Mutating an antibody Fv against a DUF433 domain-containing protein

The starting design was an antibody Fv modelled against a patch of helices and loops on a DUF433 domain-containing protein.

Starting design: VH: EVQLVQSGAEVKKPGSSVKVSCKASGGTSSTYEISWVRQAPGQGLEWMGGIVPIYEIINYAQKFQGRVTITADESTSTAYMELSSLRSEDTAVYYCARMDLLGKSKVDASWGQGTLVTVSS VL: NFMLTQPHSVSESPGKTVTISCTRSSGSIIKGYVYWYQQRPGSAPTTVIYRGDKRPSGVPDRFSGSIDSSSNSASLTISGLKTEDEADYYCQSKDDKTGVRVFGGGTKLTVL

Target (possibly a single domain of the protein): MDTSIEKQHVVKTPSTCGGKARIAGHRIRVQDIVLWNEEGRSPEEIVGEFPQLSLADVHAALAYYFDHRDEIDAEIRADAEL

A model of the two together, with the target as the first chain:
Amino acid sequence: MDTSIEKQHVVKTPSTCGGKARIAGHRIRVQDIVLWNEEGRSPEEIVGEFPQLSLADVHAALAYYFDHRDEIDAEIRADAEL
Amino acid sequence: EVQLVQSGAEVKKPGSSVKVSCKASGGTSSTYEISWVRQAPGQGLEWMGGIVPIYEIINYAQKFQGRVTITADESTSTAYMELSSLRSEDTAVYYCARMDLLGKSKVDASWGQGTLVTVSS
Amino acid sequence: NFMLTQPHSVSESPGKTVTISCTRSSGSIIKGYVYWYQQRPGSAPTTVIYRGDKRPSGVPDRFSGSIDSSSNSASLTISGLKTEDEADYYCQSKDDKTGVRVFGGGTKLTVL
């Protein structure tokens, strides 16, 4: 049996950011980090812009995205249509 | 493109407070930063603080910590900067500046026209 | 806290190229991004470079920004100088630990 020892970086809270995946303790969503990374910003550049985030937070958001691409891509498309 | 219009010039006595507004029009992004920057006569630019309303992130320069309060009202597209315990050296032009934080090809970067605040006895 | 050091003034002839430096005293200049602002006398500043090397819409491509990590500095390069480029230029960088922004002292560009 595997025991998890990692801090939880990505959370969903129904009353926060519409329940969308976000960084724990912040209103920065996984989709925001994905979009910044896709426009060419490295994790270090993202943390430099938002030092409230850790490198672990950014990498966890990107890992979540790769495990949940359909979810996050749909969120990005939905926001672009507004 | 985004245009920023600031409230009018003010004359204040030492020890009082001033609140400057910065109203945006024309912007389409909900993810942006508003910075407040001042310039004393004949001097350079000095950053006071900034806000990212959608993320509820506020940062203040250490020099102004405890005297400055930055807020935003997204429903009116207006940011505010309030500076308390005014002194004569606070006489300056106060600017707001906006930078969109999301957008691959349509990043707006705009400055308000400036608000002169004169602190005199 | 860090400082951004700019030359006090630079000058160059119309049609030529000028480079304005901005050196960060501590922490890496790569991590804080660099922004460049132009201010003509009596006017509000305008943004000419954001996030190191990008131009907002409306800024001519003769304005370019670059970063040199080995010297911990940024540069604003203006080619094809015009008399209208005569202005004060400020760099700015963000403290990547606190989110506080710091301006350089400014550089007066004279076009003669």

All structures and effects described here were computed, not measured. Numbering is sequential along each chain; binder residues carry VH or VL, and unprefixed residues belong to the target.

In CDR-H2, VH Y55 lay against R27, I28, D32, W36 and F50 and hydrogen-bonded to D32, while VH E56 formed a salt bridge with R27. In CDR-H3, VH L101 touched F50 and VH L102 touched W36. The light chain gathered around E49, with salt bridges from VL K94 and VL R101 and a hydrogen bond from VL Y35. This design was the first reference, meaning the best so far, on which new mutations were made and judged.

1. VH I54->M changed a CDR-H2 residue whose backbone hydrogen-bonded to R27. The mutation was predicted to boost binding, and this design became the reference. The methionine only grazed R27, but VH L101 gained contact with E49 while losing its backbone bonds to W36 and R41, and VH L102 reached R41 and I46. The benefit may have come from this resettling of CDR-H3.

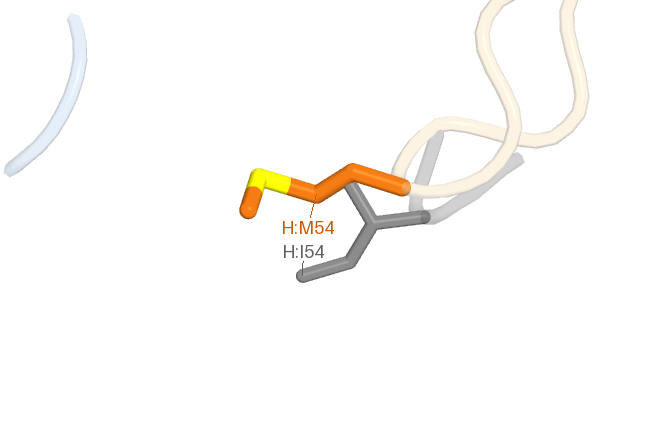
VH I54->M, with the old side chain gray and the new one orange; target residues, blue in close-ups, are too distant to appear here. Dashes in these pictures mark polar contacts in a single prediction; the text counts only contacts that most of the models share.

2. VH L102->V was paired with VL D96->G. The leucine had touched W36, R41, I46, E49 and F50, while the CDR-L3 aspartate skimmed V47, G48 and P51. Predicted binding was greatly reduced. The valine managed only a faint contact with E39, and the glycine stayed as peripheral as the aspartate. Lost leucine packing seemed the likelier cause, though neither mutation was tested alone.

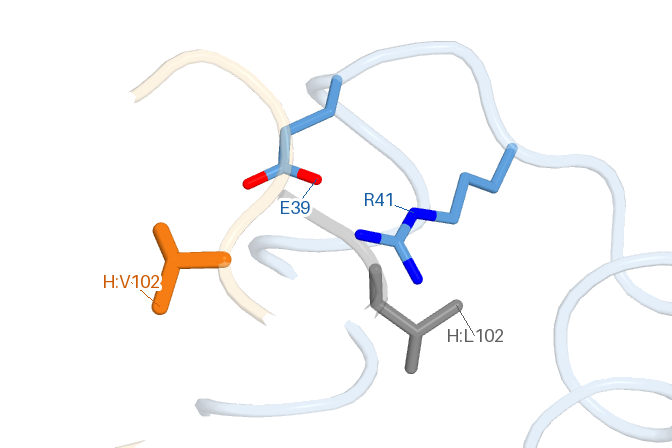
VH L102->V near E39 and R41, with the old binder laid onto the new pose.

3. VH L101->P replaced the CDR-H3 leucine resting on E49 and F50. This was computed to be strongly unfavorable. The complex could not be placed reliably. Proline restricts the backbone and lacks both an amide hydrogen and leucine's reach, so it probably disturbed the loop's shape as well as its packing.

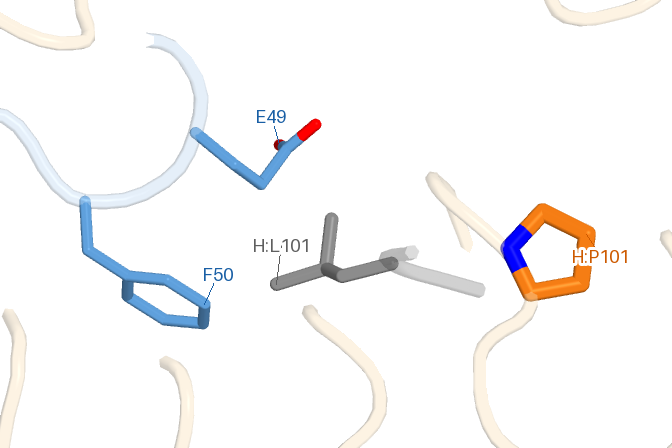
VH L101->P beside E49 and F50, with the variant laid onto the earlier pose.

4. VH V52->Y and VH G103->L altered a CDR-H2 valine that hardly reached F50 and a CDR-H3 glycine whose backbone bonded to R41. The pair was expected to enhance affinity, and both were carried into the new reference. The tyrosine lay against E49 and F50 and hydrogen-bonded to E49, while the leucine met E39 through packing and a backbone bond. VH N59 also gained a bond to Q52, and VH L101 regained its bond to R41. A ring bearing a hydroxyl plausibly suited the adjacent aromatic and acidic residues, but the credit could not be divided.

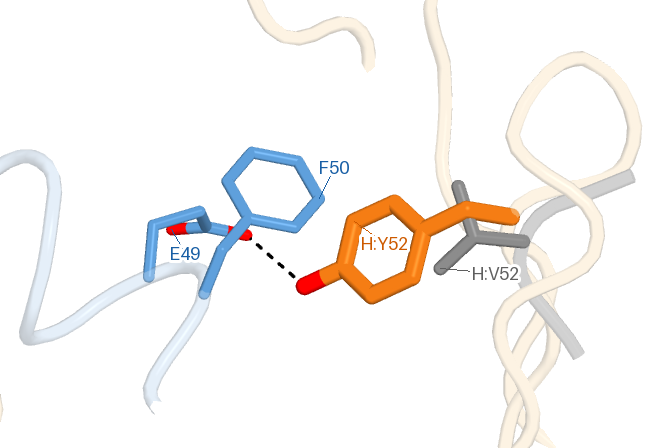
VH V52->Y with target E49 and F50.

5. VH S30->R came with VL K94->R. The CDR-H1 serine had no lasting target contact, whereas the CDR-L3 lysine packed against E49, salt-bridged it and bonded to its backbone. The combination was predicted to diminish binding. VH R30 stayed free, and VL R94 kept the packing and salt bridge but moved its hydrogen bond to the G48 backbone. Such small differences did not clearly explain the loss.

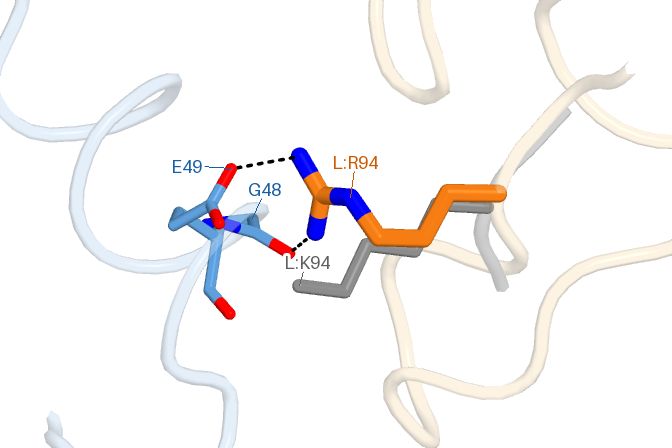
VL K94->R with target G48 and E49.

6. VH Y55->Q, VH L101->A and VL R101->K changed the tyrosine spanning R27 to F50, the leucine on E49 and F50, and an arginine paired with E49. Affinity was expected to fall sharply. The pose shifted, and the glutamine kept the D32 bond but lost R27 and F50. The alanine merely brushed E39, and the lysine held no steady contact. Smaller side chains probably stripped away hydrophobic packing, and keeping a positive charge did not preserve the salt bridge here.

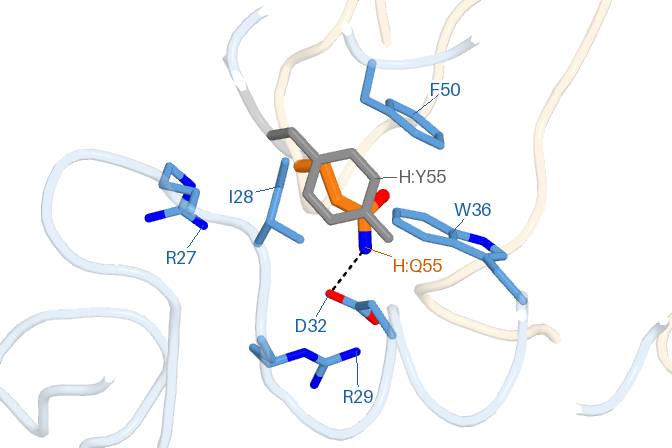
VH Y55->Q among R27, I28, R29, D32, W36 and F50.

7. VL Y35->H replaced a CDR-L1 tyrosine that by now only grazed E49. Predicted binding was essentially unchanged, and the reference was kept. The histidine made no persistent contact. Elsewhere, VH T31 reached W36 and VH L102 reached E49, while VH L103 lost its bond to E39. The tyrosine apparently contributed little in this background.

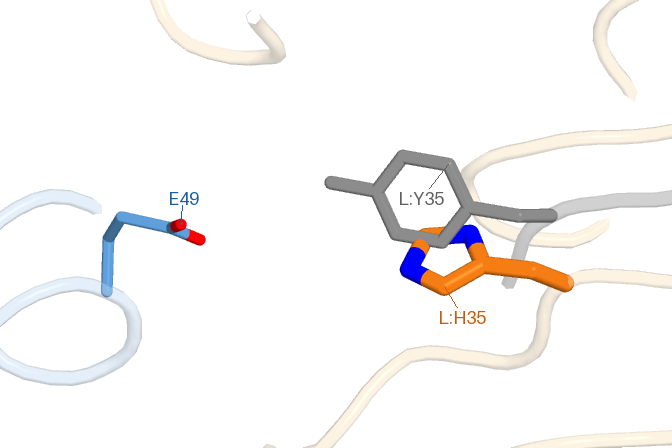
VL Y35->H near target E49.

8. VH S30->R and VH L101->P changed the noncontacting serine and the leucine that touched E49 and F50 and bonded to R41. The design was computed to be unfavorable. The arginine again found no partner, and the proline had only a glancing contact with R41. New contacts from VH M54 to R29 and VL D96 to G48 seemingly could not make up for the missing leucine.

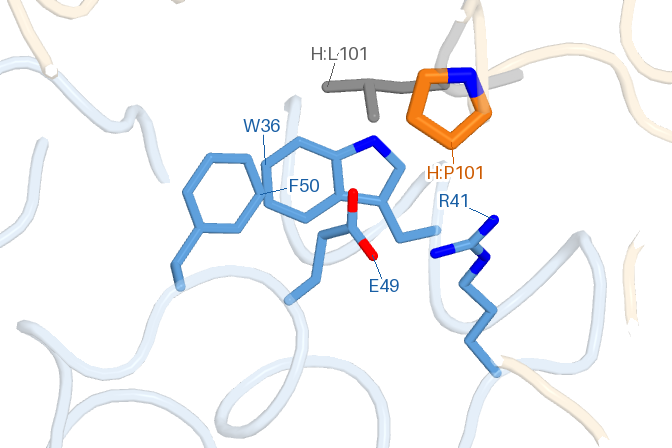
VH L101->P with W36, R41, E49 and F50.

9. VH E33->T, VH L101->F and VL T98->I were combined. The CDR-H1 glutamate sat near the like-charged E49, the leucine lay on E49 and F50, and the CDR-L3 threonine skimmed P51. Together they were predicted to diminish binding greatly. VH T33 removed the charge clash, VL I98 remained marginal, and the phenylalanine touched W36, E49 and F50. However, the backbone bond to R41 disappeared, as did VH L103's packing on E39. The bulkier ring may have displaced CDR-H3, although its effect was not isolated.

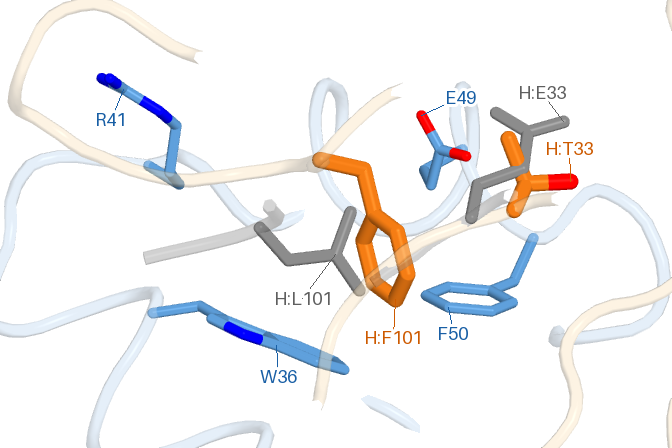
VH L101->F and VH E33->T with W36, R41, E49 and F50.

10. VH I57->E, VL G99->I and VL R101->N replaced a CDR-H2 isoleucine against I28 and F50, a glycine at the fringe of P51, and the arginine bridging to E49. Predicted binding dropped steeply. No dependable pose emerged, so new contacts could not be read. Placing a charge on a hydrophobic patch and removing a partner of E49 were both plausible causes.

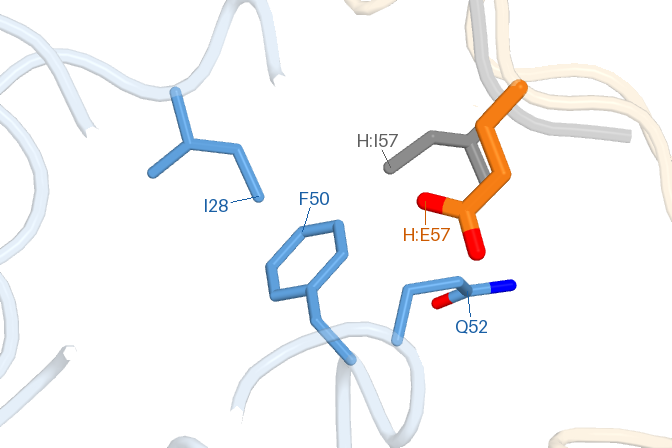
VH I57->E near I28, F50 and Q52, with the variant laid onto the earlier pose.

11. VH L101->P and VL K94->R changed the leucine on E49 and F50 and the lysine holding E49. The result was computed to be highly unfavorable. The arginine kept the salt bridge and bonded to the backbones of G48 and E49, but the proline lost steady contact with the target. As in the other proline designs, the missing leucine was the leading suspect.

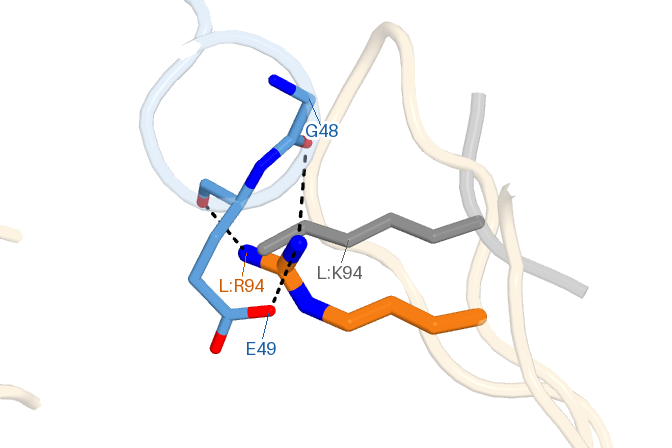
VL K94->R beside G48 and E49.

12. VL R51->N and VL K94->S removed two positive charges. The CDR-L2 arginine had salt-bridged E39 while lying against the like-charged R41, and the lysine had held E49. These mutations were expected to reduce affinity substantially. In a shifted pose, the asparagine touched E45 and bonded to its backbone, the serine only brushed P51, and CDR-H3 lost backbone bonds to R41 and E39. The salt bridges had probably helped to position the Fv on this acidic surface.

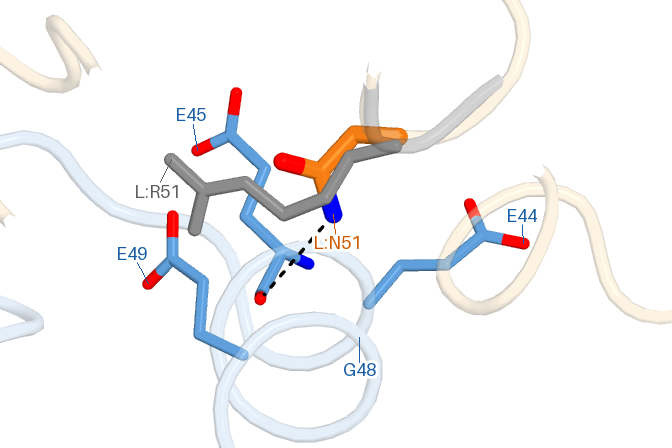
VL R51->N with E44, E45, G48 and E49, the old binder laid onto the new pose.

13. VH Y52->R and VL K94->Q replaced two residues that both packed against E49 and hydrogen-bonded to it. Predicted binding was much reduced. The arginine touched F50 and bonded to the E49 backbone without forming a salt bridge, and the glutamine made only faint contacts. A positive charge at VH 52 apparently could not stand in for the one removed from VL 94.

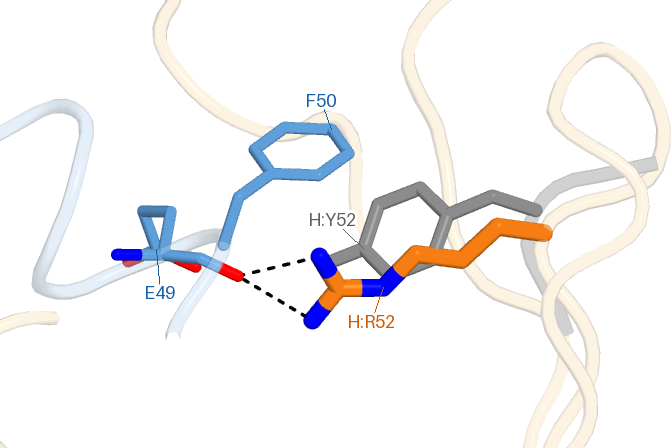
VH Y52->R with target E49 and F50.

14. VH S30->R, VH M99->D and VL K94->R changed two residues without steady target contacts, plus the lysine on E49. The set was predicted to boost binding and became the reference. Neither new VH residue engaged the target, and VL R94 kept the E49 packing and salt bridge. VH M54 gained R29 and VL D96 gained G48. Design 5 differed only in lacking VH M99->D, so the aspartate made the difference in this background. Direct contacts did not explain why, though an effect on the shape of CDR-H3 was possible.

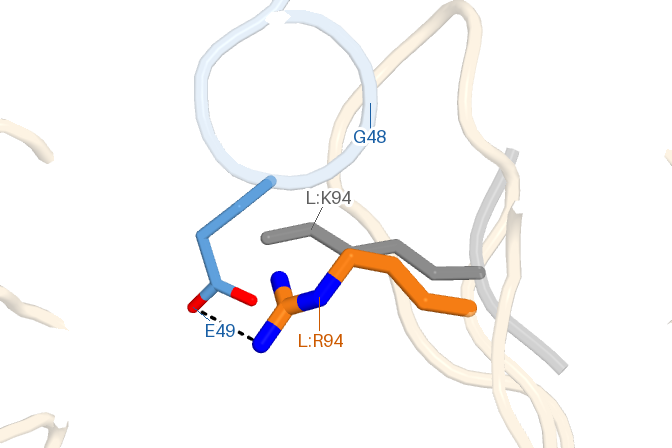
VL K94->R shown with G48 and E49.

15. VH L103->G, VL R51->K and VL G99->K altered the leucine on E39, the arginine near R41 and the glycine skimming P51. A large reduction in affinity was expected. The pose was too uncertain to interpret. Glycine may have loosened CDR-H3 and given up the E39 packing, while CDR-L3 may have had little tolerance for a side chain at VL 99.

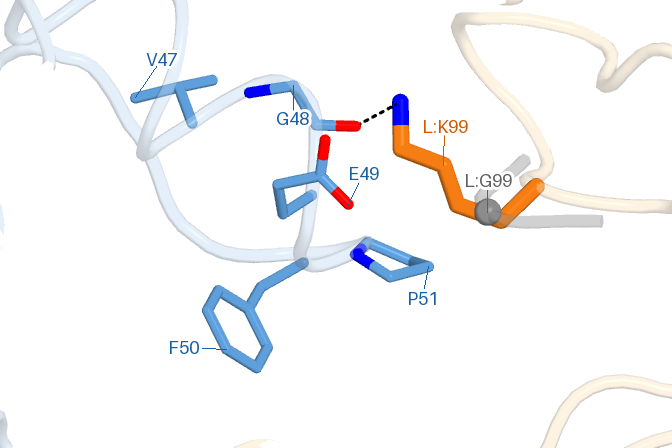
VL G99->K with V47, G48, E49, F50 and P51.

16. VH L101->I, VL R51->G and VL T98->V replaced the leucine now covering W36, E49 and F50, the arginine near R41 and the threonine at the edge of P51. This design was computed to be very unfavorable. Isoleucine kept the backbone bond to R41 but none of the packing, the glycine made no stable contact, and the valine stayed peripheral. Branching closer to the backbone probably fitted this site poorly, though losing the arginine could also have mattered.

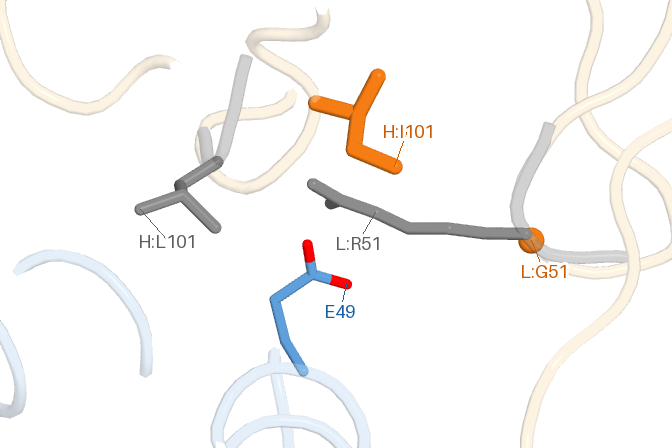
VH L101->I and VL R51->G near E49, with the old binder laid onto the new pose.

17. VH M54->N, VL V34->D and VL R94->L changed the methionine contacting R27 and R29, a noncontacting CDR-L1 valine and the arginine on E49. They were predicted to diminish binding severely. The asparagine scarcely reached R27, the aspartate found no target partner, and the leucine only grazed G48 and E49. The lost salt bridge was a likely contributor, consistent with designs 12 and 13.

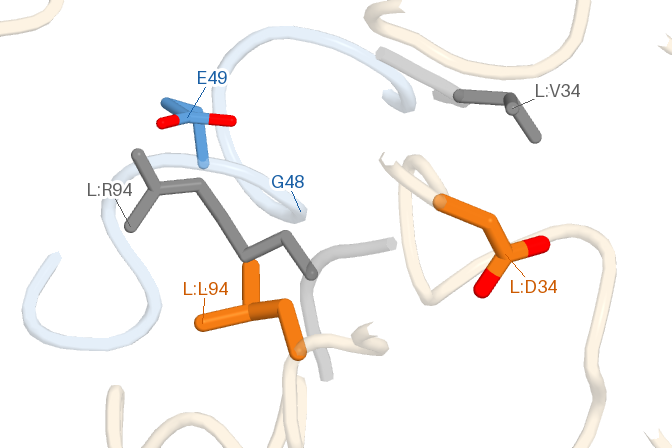
VL R94->L and VL V34->D with G48 and E49.

Design 14 was the best overall, with predicted binding greatly improved over the start. It carried VH S30->R, VH V52->Y, VH I54->M, VH M99->D, VH G103->L and VL K94->R.

Final design: VH: EVQLVQSGAEVKKPGSSVKVSCKASGGTSRTYEISWVRQAPGQGLEWMGGIYPMYEIINYAQKFQGRVTITADESTSTAYMELSSLRSEDTAVYYCARDDLLLKSKVDASWGQGTLVTVSS VL: NFMLTQPHSVSESPGKTVTISCTRSSGSIIKGYVYWYQQRPGSAPTTVIYRGDKRPSGVPDRFSGSIDSSSNSASLTISGLKTEDEADYYCQSRDDKTGVRVFGGGTKLTVL

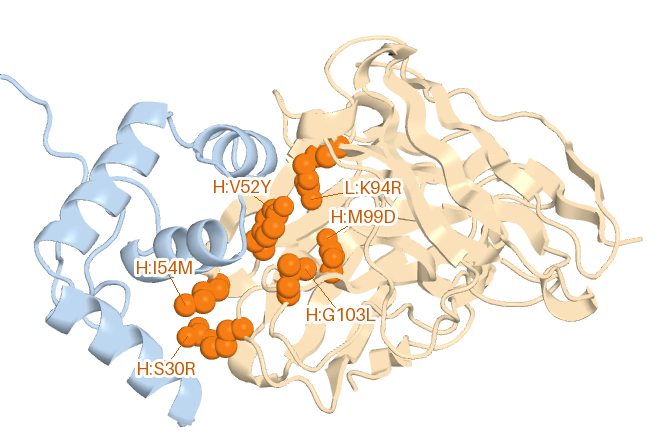
The final complex, with the target pale blue, the binder pale orange and side chains that differ from the start as orange spheres.

The predictions favored hydrophobic cover over W36 and F50, supplied by VH Y55 and VH L101, with VH Y52 and VH I57 also on F50. The two tyrosines added hydrogen bonds to D32 and E49. Leucine was preferred at VH 101, where every design with proline, alanine, phenylalanine or isoleucine fared worse, although only proline was tested alone. Around this core, the best design placed VH M54 on R29, VH E56 against R27, and leucines at VH 102 and VH 103 along E39.

The predictions also favored a long, positive side chain at VL 94 to pair with E49. Arginine showed no advantage of its own over lysine, and came out ahead only in the design containing VH D99, a residue with no steady target contact. VL 35 tolerated histidine. On evidence mostly from combined mutations, the changes to avoid were neutralizing VL 94, replacing VL R51 or VL R101, enlarging VL G99, shrinking the CDR-H3 leucines, and putting charged or smaller polar side chains against F50.